# Fitting a minibinder to a ciliate tyrosine phosphatase

How does a small protein hold on to a surface that offers both exposed backbone and oily side chains? Backbone groups need hydrogen-bond partners in the right geometry, while nonpolar surfaces need cover of the right shape, and each polar group buried along the way must be compensated for the water it loses. This is the problem posed by our site, a stretch of strands, helices and loops on a protein-tyrosine-phosphatase from Halteria grandinella.

Target sequence: MKAEAVLIVSDECEPVFTDGSIEYKQVEIMDEEGEDVKGLFRDCIQFIDRVVQKEGKTILVHCAAGVSRSASVVIAYIMFSRKIPLKEAHAFVLEKSPCIKPNTSFMKQLQVFEDELTKEGHYI

Starting minibinder, 86 residues: QPEDERIDLFVGGFFVIPPDPPGISPEFARFILAHARAHSSSRAAFEAFLRAYYENVEAGNINVPPEDKEEILRILREMMEENRRQ

This is the structural model for those sequences.
């Protein structure tokens, strides 16, 4: 039996395996313009980084039926982990998954996150 | 340069991030399918997910170890057959 990890970026999904064999993190967020996705980025990035980098495990990141919430978190992760700007991170994820479409508010929040990383000296 | 290969699967809002660069194993593919099945709104939606996954593996758009590609495609075909028999 393997312990894999899942990051659920949705208020609509439930963990599939509940016997303790899988580590779940769930952040509750709707795919709506008023939702604060940026407020979730750093905790999500920390979880992904721990699972993948420190524990050497594979992580599944998903949301419900849409392609906005999980995609926004993944774009933020790419910006942070690869130290590249939003335009490049978005293009990278879009090339791999042409169906992604973060909503307009989430895209603006990703721009704010980019500004924060720049002010912190992350891209130097 | 290994950094560019750390994000592999992009199907229907599902993203897989492996540690440094092995692709998606057959065991992890089954794990992905269990989650996709549980969260699909209908049999037709799950069929669409399965087809997209299959097509992307076949086209080389999803990073799978070459030795595992045929097994993953077989798993997807079996799941599509099972989904249709309901």
């Amino acid at each position: 039996m393997k312990a894999e990890a899942v990051l659920i970026v949705s208020d609509e999904c439930e963990p599939v395996f509940t016997d303790g064999s899988i580590e779940y993190k769930q952040v509750e967020i709707m795919d709506e313009e008023g939702e604060d996705v940026k407020g979730l980025f750093r905790d999500c990035i920390q979880f992904i980084d721990r699972v993948v980098q420190k524990e050497g495990k594979t992580i599944l990141v998903h949301c419900a039926a849409g392609v906005s919430r999980s995609a926004s978190v993944v774009i933020a992760y790419i910006m942070f982990s690869r130290k590249i700007p939003l335009k490049e991170a978005h293009a990278f994820v879009l090339e791999k998954s042409p169906c992604i479409k973060p909503n307009t508010s989430f895209m603006k929040q990703l721009q704010v996150f980019e500004d924060e990383l720049t002010k912190e000296g992350h891209y130097i | 340069q290994p950094e560019d290969e750390r994000i592999d699967l992009f199907v229907g809002g599902f993203f897989v991030i492996p540690p440094d660069p092995p692709g998606i194993s057959p065991e992890f593919a089954r794990f992905i399918l269990a989650h996709a099945r549980a969260h699909s709104s209908s049999r037709a939606a799950f069929e669409a997910f399965l087809r997209a996954y299959y097509e992307n593996v076949e086209a080389g758009n999803i990073n799978v170890p070459p030795e595992d590609k045929e097994e993953i495609l077989r798993i997807l075909r079996e799941m599509m057959e099972e989904n249709r028999r309901q």

All structures here are computer models, and the binding effects are predicted from them, not measured.

The binder begins with its second strand paired to the target's backbone at Ile59 and Val61, and its first helix lying over the target's Phe17 and Leu60. Every mutation is in the binder, and each variant is compared with the parent, the best design up to that point.

## 1. His39Thr

Is His39Thr likely to strengthen binding?

Prediction: No, it is probably neutral. His39, in the binder's first helix, rests against the target's Cys13, Glu14, Val16 and His62 and hydrogen-bonds to the Glu14 backbone. The shorter threonine reaches only Cys13, and elsewhere the salt bridge from binder Asp4 to target Arg82 disappears. These contacts apparently contribute little, and the starting design remains the parent.

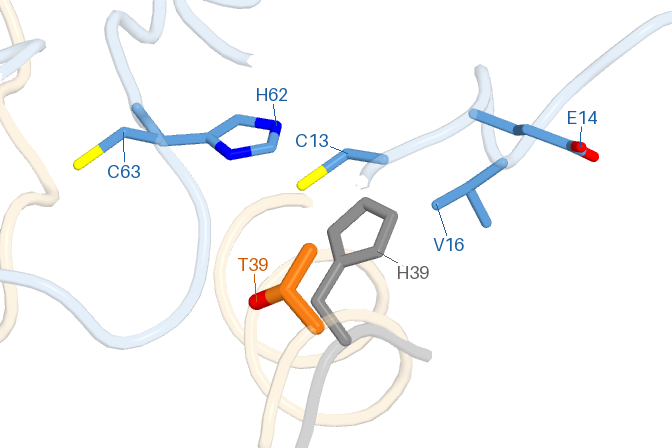
His39Thr near the target's Cys13, Glu14, Val16 and His62, with the old side chain gray, the new one orange and target residues blue. The close-ups each come from a single predicted structure, whose polar contacts are dashed; the discussion ignores those that don't recur across predictions.

## 2. Phe14Tyr

Is the Phe14Tyr variant a stronger binder than the parent, or a weaker one?

Prediction: Neither; it binds about equally. On the binder's second strand, either ring lies against the target's Leu60 and His62, and the added hydroxyl finds no hydrogen-bond partner on the target. Binder Pro19 picks up a contact with target Val52, but the mutation is not kept.

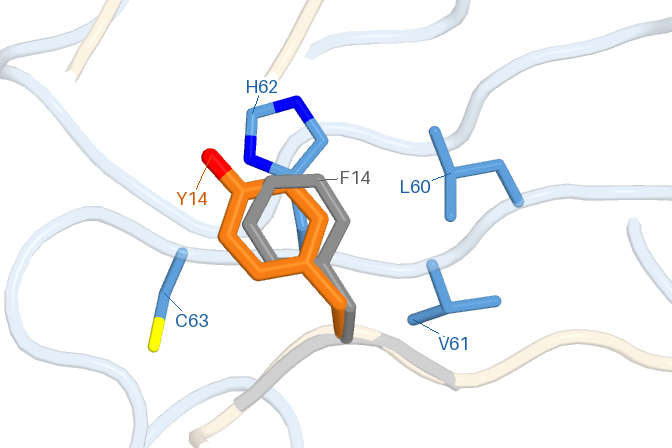
Phe14Tyr beside the target's Leu60 and His62.

## 3. Phe10Asp

Suppose we introduce Phe10Asp. What happens to binding?

Prediction: Binding decreases. Phe10, on the binder's first strand, leans on the target's Ser97 and makes a backbone hydrogen bond to it. With aspartate, the complex cannot be modelled reliably, so we cannot say which contacts change. Trading a large nonpolar ring for a small charged group might disturb either the interface or the binder's own fold. Phenylalanine stays.

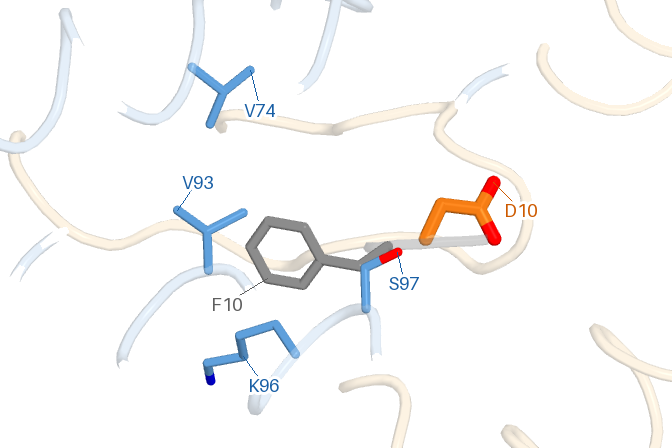
Phe10Asp with the target's Val74, Val93, Lys96 and Ser97.

## 4. Gly12Asn

How does Gly12Asn rate as a change to binding?

Prediction: Neutral, most likely. Gly12 sits in the loop between the binder's first two strands and only grazes the target around Ala64, Gly66 and Cys99. Asparagine, which often suits the same tight turns as glycine, is similarly loose there. The salt bridge from binder Asp4 to target Arg82 again drops out, and the parent is unchanged.

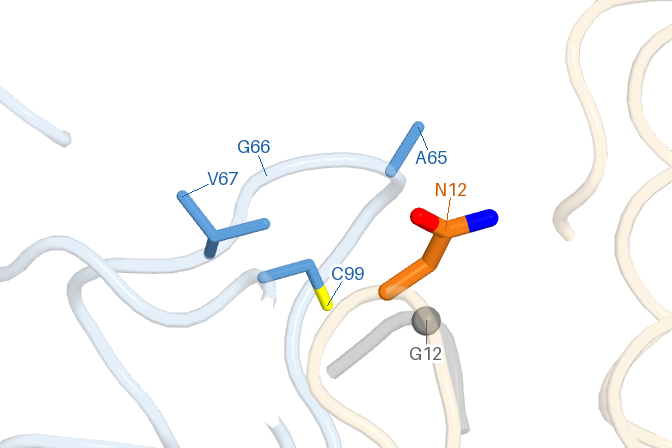
Gly12Asn near the target's Ala65, Gly66, Val67 and Cys99.

## 5. His39Phe

Does His39Phe make the binder less effective at binding the target?

Prediction: No, it is about equally effective. Phenylalanine covers the same target residues as histidine, Cys13, Glu14, Val16 and His62, but its ring cannot hydrogen-bond to the Glu14 backbone. As with threonine, that bond seems dispensable. Nothing is gained either, so histidine remains.

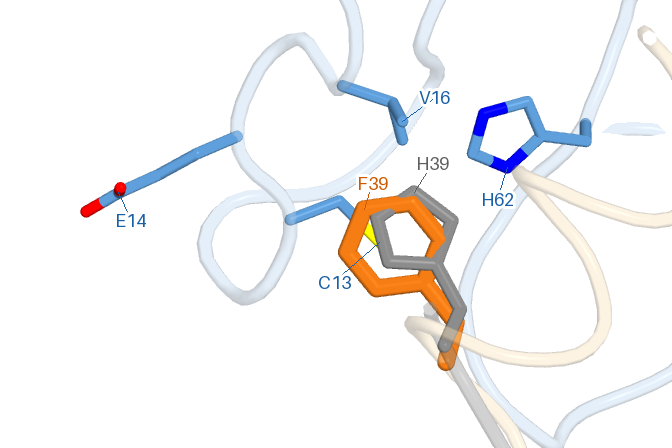
His39Phe against the target's Cys13, Glu14, Val16 and His62.

## 6. Pro18Thr

Is Pro18Thr likely to strengthen binding?

Prediction: Yes, likely. Pro18, at the end of the binder's second strand, only brushes the target's Val52 and Thr58. Threonine settles against Thr58 and hydrogen-bonds to it, a plausible source of the gain. It also favors strands and restores the backbone NH that proline lacks.

Elsewhere, binder Glu5 gains a hydrogen bond to target Gln53, binder Pro19 shifts from target Thr58 to Val52, and the binder's Asp4 loses its salt bridge. This variant becomes the parent.

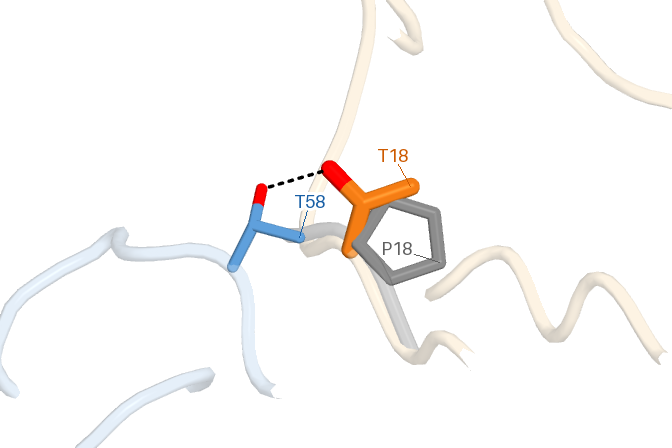
Pro18Thr next to the target's Thr58.

## 7. Asp4Pro

Which describes the Asp4Pro variant better, a stronger binder than the parent or a weaker one?

Prediction: Neither; the two are roughly equivalent. In this parent, Asp4 lies in the binder's opening loop with no lasting hold on the target, and proline finds none either, so removing the charge sacrifices no contact. A backbone hydrogen bond from binder Phe10 to target Ser97 reappears, but the mutation is not adopted.

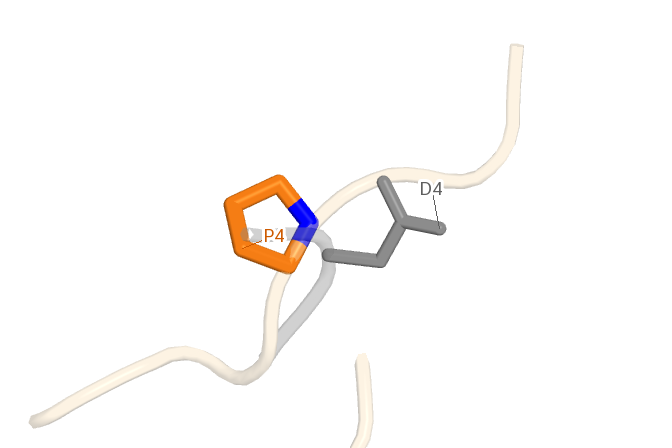
Asp4Pro, with no target residue close enough to be drawn.

## 8. Pro22Gln

What happens to binding if we introduce Pro22Gln?

Prediction: Binding increases by a large margin. Position 22 lies in the loop between the binder's second strand and first helix, and neither proline nor glutamine stays in contact with the target. The contacts do not explain this result. One possibility is that removing proline's constraint lets strand and helix sit better together. Gln22 joins Thr18 in the new parent.

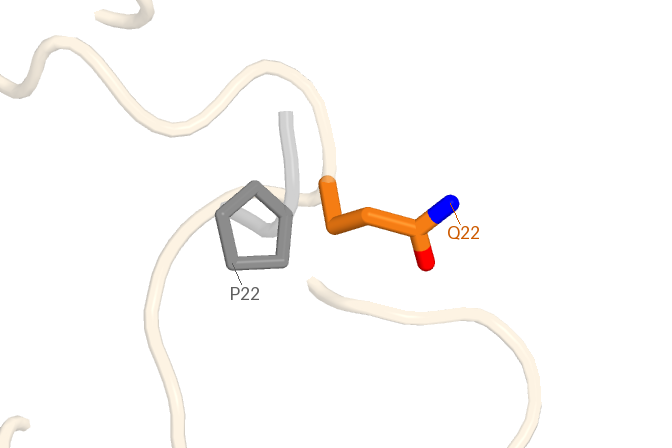
Pro22Gln, with the old binder laid onto the new pose and no target residue near enough to be drawn.

## 9. His39Ser

How should we rate His39Ser for its effect on binding?

Prediction: Most likely neutral. The parent's histidine touches the target's Cys13, Val16 and His62 and hydrogen-bonds to the Glu14 backbone. Little serine only skims Cys13, Cys63 and Ala64. With threonine and phenylalanine also tolerated, this position seems to carry little of the load. We keep the parent.

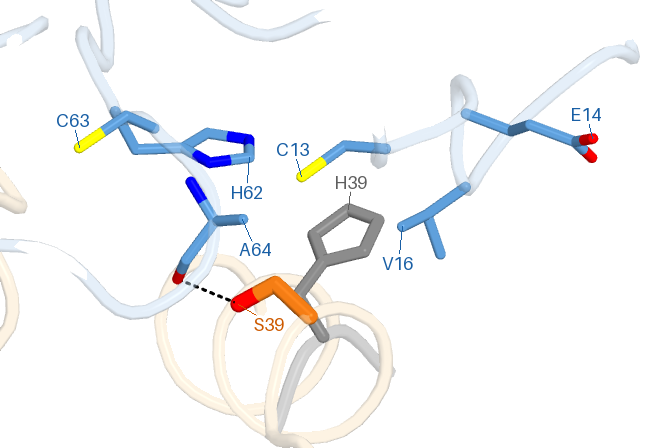
His39Ser near the target's Cys13, Glu14, His62, Cys63 and Ala64.

## 10. Ile17Val

Does Ile17Val leave the binder less effective against its target?

Prediction: No, about as effective as before. Ile17, on the binder's second strand, pairs its backbone with target Ile59 and nestles among the target's Val52, Ile59 and Tyr77. Valine keeps the pairing and exchanges Tyr77 for Ile48, while binder Gly13 gains a backbone hydrogen bond with target Cys63. Both side chains are nonpolar and branch at the beta carbon, which probably explains why either serves. Isoleucine is retained.

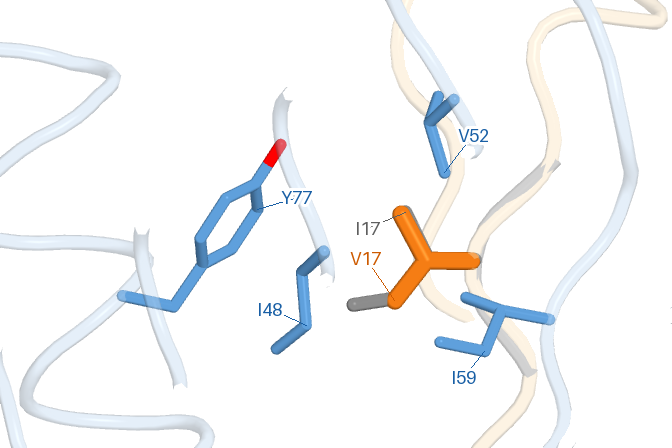
Ile17Val among the target's Ile48, Val52, Ile59 and Tyr77.

## 11. Thr18Val

Is Thr18Val likely to tighten binding?

Prediction: No, it probably weakens it. Valine has nearly the shape of threonine, with a methyl in place of the hydroxyl. It loses the hydrogen bond to target Thr58 and, like the original proline, makes only glancing contact with the target's Val52 and Thr58. Since valine also favors strands and has a backbone NH, the comparison points to the hydroxyl as threonine's advantage. Thr18 stays.

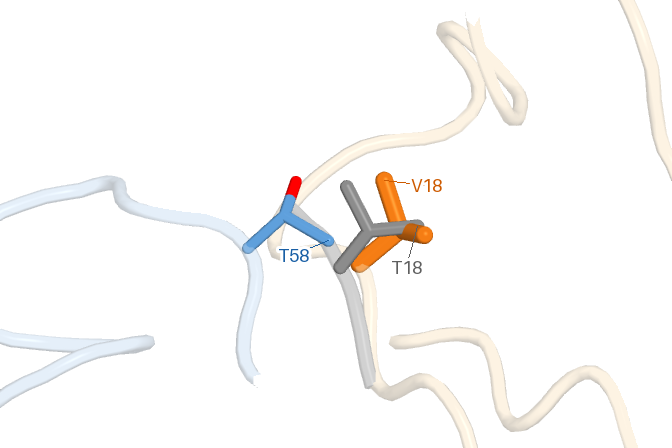
Thr18Val next to the target's Thr58.

## 12. Phe31Val

Does the Phe31Val variant bind more strongly than the parent, or more weakly?

Prediction: More strongly. Phe31, in the binder's first helix, spreads across the target's Glu4, Val6, Phe17, Ile22 and Leu60, whereas valine touches only Phe17 and Ile22.

Why might a smaller side chain help? Look at its neighbors: binder Phe28 now reaches the target's Ile59 and Leu60, and binder His35 rests against target Tyr24, although binder His39 loses target Val16. The bulky ring may have kept the helix from seating well. Val31 is carried forward in the new parent.

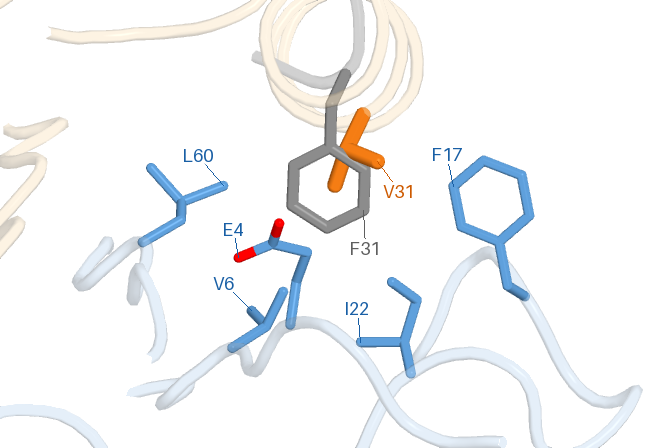
Phe31Val with the target's Glu4, Val6, Phe17, Ile22 and Leu60.

## 13. Phe15Trp

Suppose we now make Phe15Trp. How does binding respond?

Prediction: Binding decreases. Phe15, on the binder's second strand, pairs its backbone with target Val61 and points into a pocket formed by the target's Ser70, Ala71, Val74 and Val93. Tryptophan keeps all these contacts, so they do not account for the loss. Its larger ring system may crowd the pocket, or bury a polar NH without a partner. Phenylalanine remains.

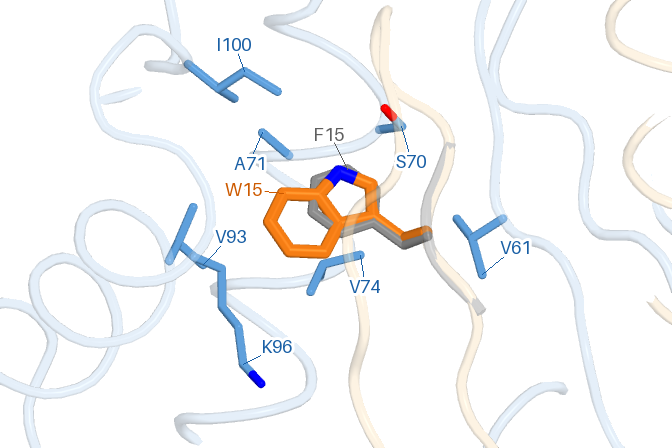
Phe15Trp among the target's Val61, Ser70, Ala71, Val74 and Val93.

## 14. Phe14His

What rating does Phe14His earn as a change to binding?

Prediction: Neutral, most likely. Histidine is smaller and more polar than phenylalanine, yet its flat ring lies against the same target residues, Leu60 and His62. Together with the tyrosine result, this suggests that the position accepts rings of differing polarity. The parent stands.

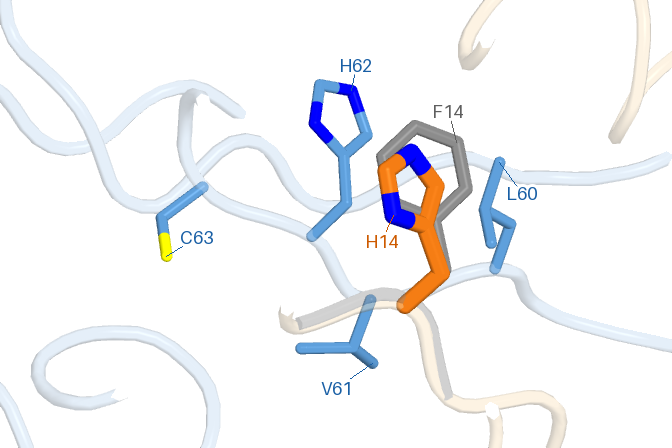
Phe14His beside the target's Leu60 and His62.

## 15. Phe14Tyr

In a parent now carrying Thr18, Gln22 and Val31, does Phe14Tyr make binding less effective?

Prediction: No, it is about equally effective. A mutation can behave differently once its surroundings change, but here tyrosine again matches phenylalanine's contacts with the target's Leu60 and His62. Binder His39 regains contact with target Glu14, to no evident benefit, and Phe14 stays.

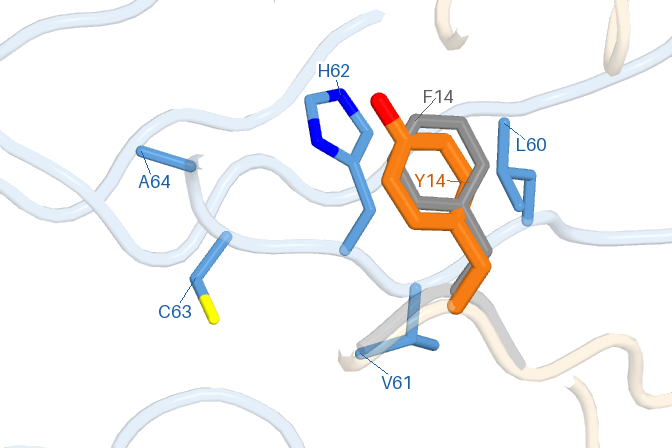
Phe14Tyr with the target's Leu60, His62, Cys63 and Ala64.

## 16. Glu5Val

Is Glu5Val likely to improve binding?

Prediction: No, it is probably neutral. Glu5, in the binder's opening loop, hydrogen-bonds to the target's Gln53 and Tyr77 and lies against that tyrosine. Valine gives these up and touches target Val52, while the backbone hydrogen bond to target Arg82 survives. The glutamate's bonds may be worth little because water competes for the same groups. The mutation is not kept.

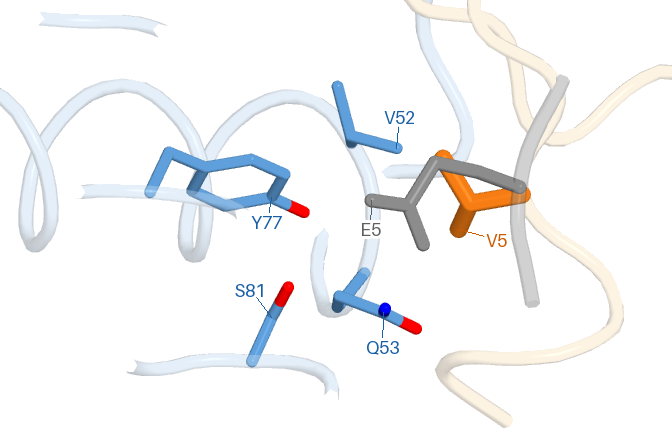
Glu5Val near the target's Val52, Gln53 and Tyr77.

## 17. Phe28Asp

Is the Phe28Asp variant the stronger or the weaker binder beside its parent?

Prediction: The weaker one. Phe28, in the binder's first helix, covers the target's Glu4, Thr58, Ile59 and Leu60. Aspartate leaves that patch for the target's Lys2 and Ala3, hydrogen-bonding to the Ala3 backbone. Binder Glu27, Val31 and His39 gain contacts with target Met1, Ala3 and Glu14, respectively.

These additions apparently cannot make up for the lost nonpolar cover, and a negative charge near target Glu4 may add to the cost. Phe28 is retained.

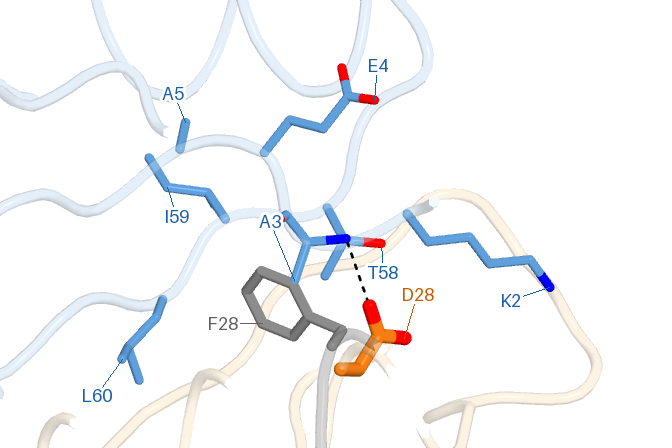
Phe28Asp with the target's Lys2, Ala3, Glu4, Thr58, Ile59 and Leu60.

## 18. Phe15Leu

If we introduce Phe15Leu, what becomes of binding?

Prediction: Binding stays about where it is. Leucine preserves the backbone pairing with target Val61 and the contacts with the target's Ser70, Ala71 and Val74. It falls short of target Val93, while binder Val16 picks up target Leu60. Set beside tryptophan, this suggests that the pocket tolerates a somewhat smaller nonpolar group better than a larger one. The parent is unchanged.

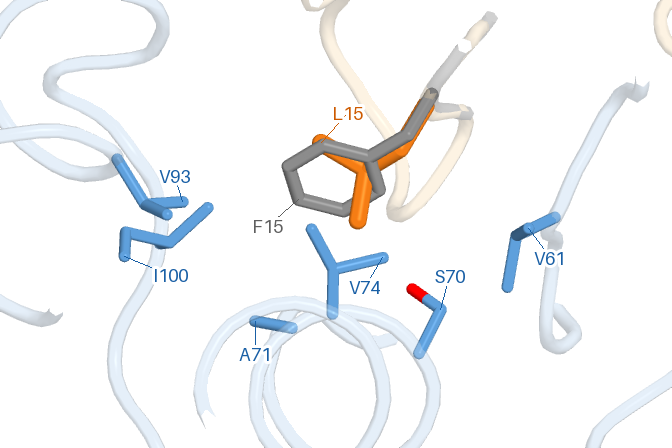
Phe15Leu among the target's Ser70, Ala71, Val74 and Val93.

## 19. Glu5Asp

How does Glu5Asp rate in its effect on binding?

Prediction: Most likely neutral. Aspartate keeps the charge but is a carbon shorter, and it loses glutamate's contacts with the target's Gln53 and Tyr77. The backbone hydrogen bond to target Arg82 persists, as it does with valine, and binder His39 touches target Glu14. The side chain again seems to matter little, and Glu5 stays.

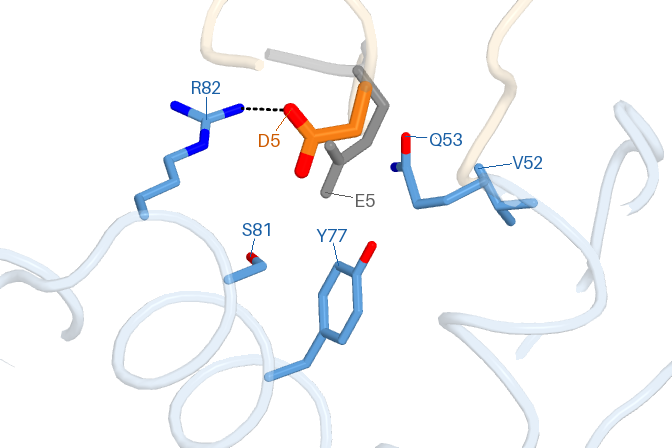
Glu5Asp near the target's Gln53, Tyr77 and Arg82.

## What does this target want from a binder?

The best design carries Pro18Thr, Pro22Gln and Phe31Val. Its interface is modelled with confidence, and it is predicted to bind far better than the starting design.

Final sequence: QPEDERIDLFVGGFFVITPDPQGISPEFARVILAHARAHSSSRAAFEAFLRAYYENVEAGNINVPPEDKEEILRILREMMEENRRQ

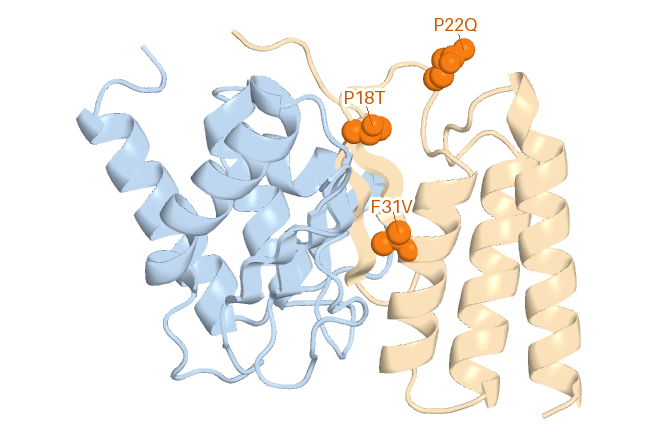
The final complex, with the target pale blue, the binder pale orange and the side chains that differ from the start shown as orange spheres.

The predictions favor a binder strand paired with the target's Ile59 and Val61. Along it, binder position 14 accepts phenylalanine, tyrosine or histidine, position 15 suits phenylalanine or leucine, and position 17 takes isoleucine or valine. At position 18 they favor threonine, whose hydroxyl can reach target Thr58.

In the binder's helix, they favor phenylalanine at 28 over the target's Ile59 and Leu60, with a compact valine at 31 against the target's Phe17 and Ile22. In the preceding loop, glutamine at 22 is strongly preferred to proline, for reasons the contacts leave open. Binder Ile7, Leu9 and His35 also line the final interface, but their roles are untested, while positions 4, 5, 12 and 39 tolerate the changes tried.

What should we avoid? The predictions argue against aspartate in place of the binder's Phe10 or Phe28, tryptophan at 15 and loss of the hydroxyl at 18. Overall, they favor nonpolar side chains sized to their space and a well-placed hydroxyl beside the paired strand.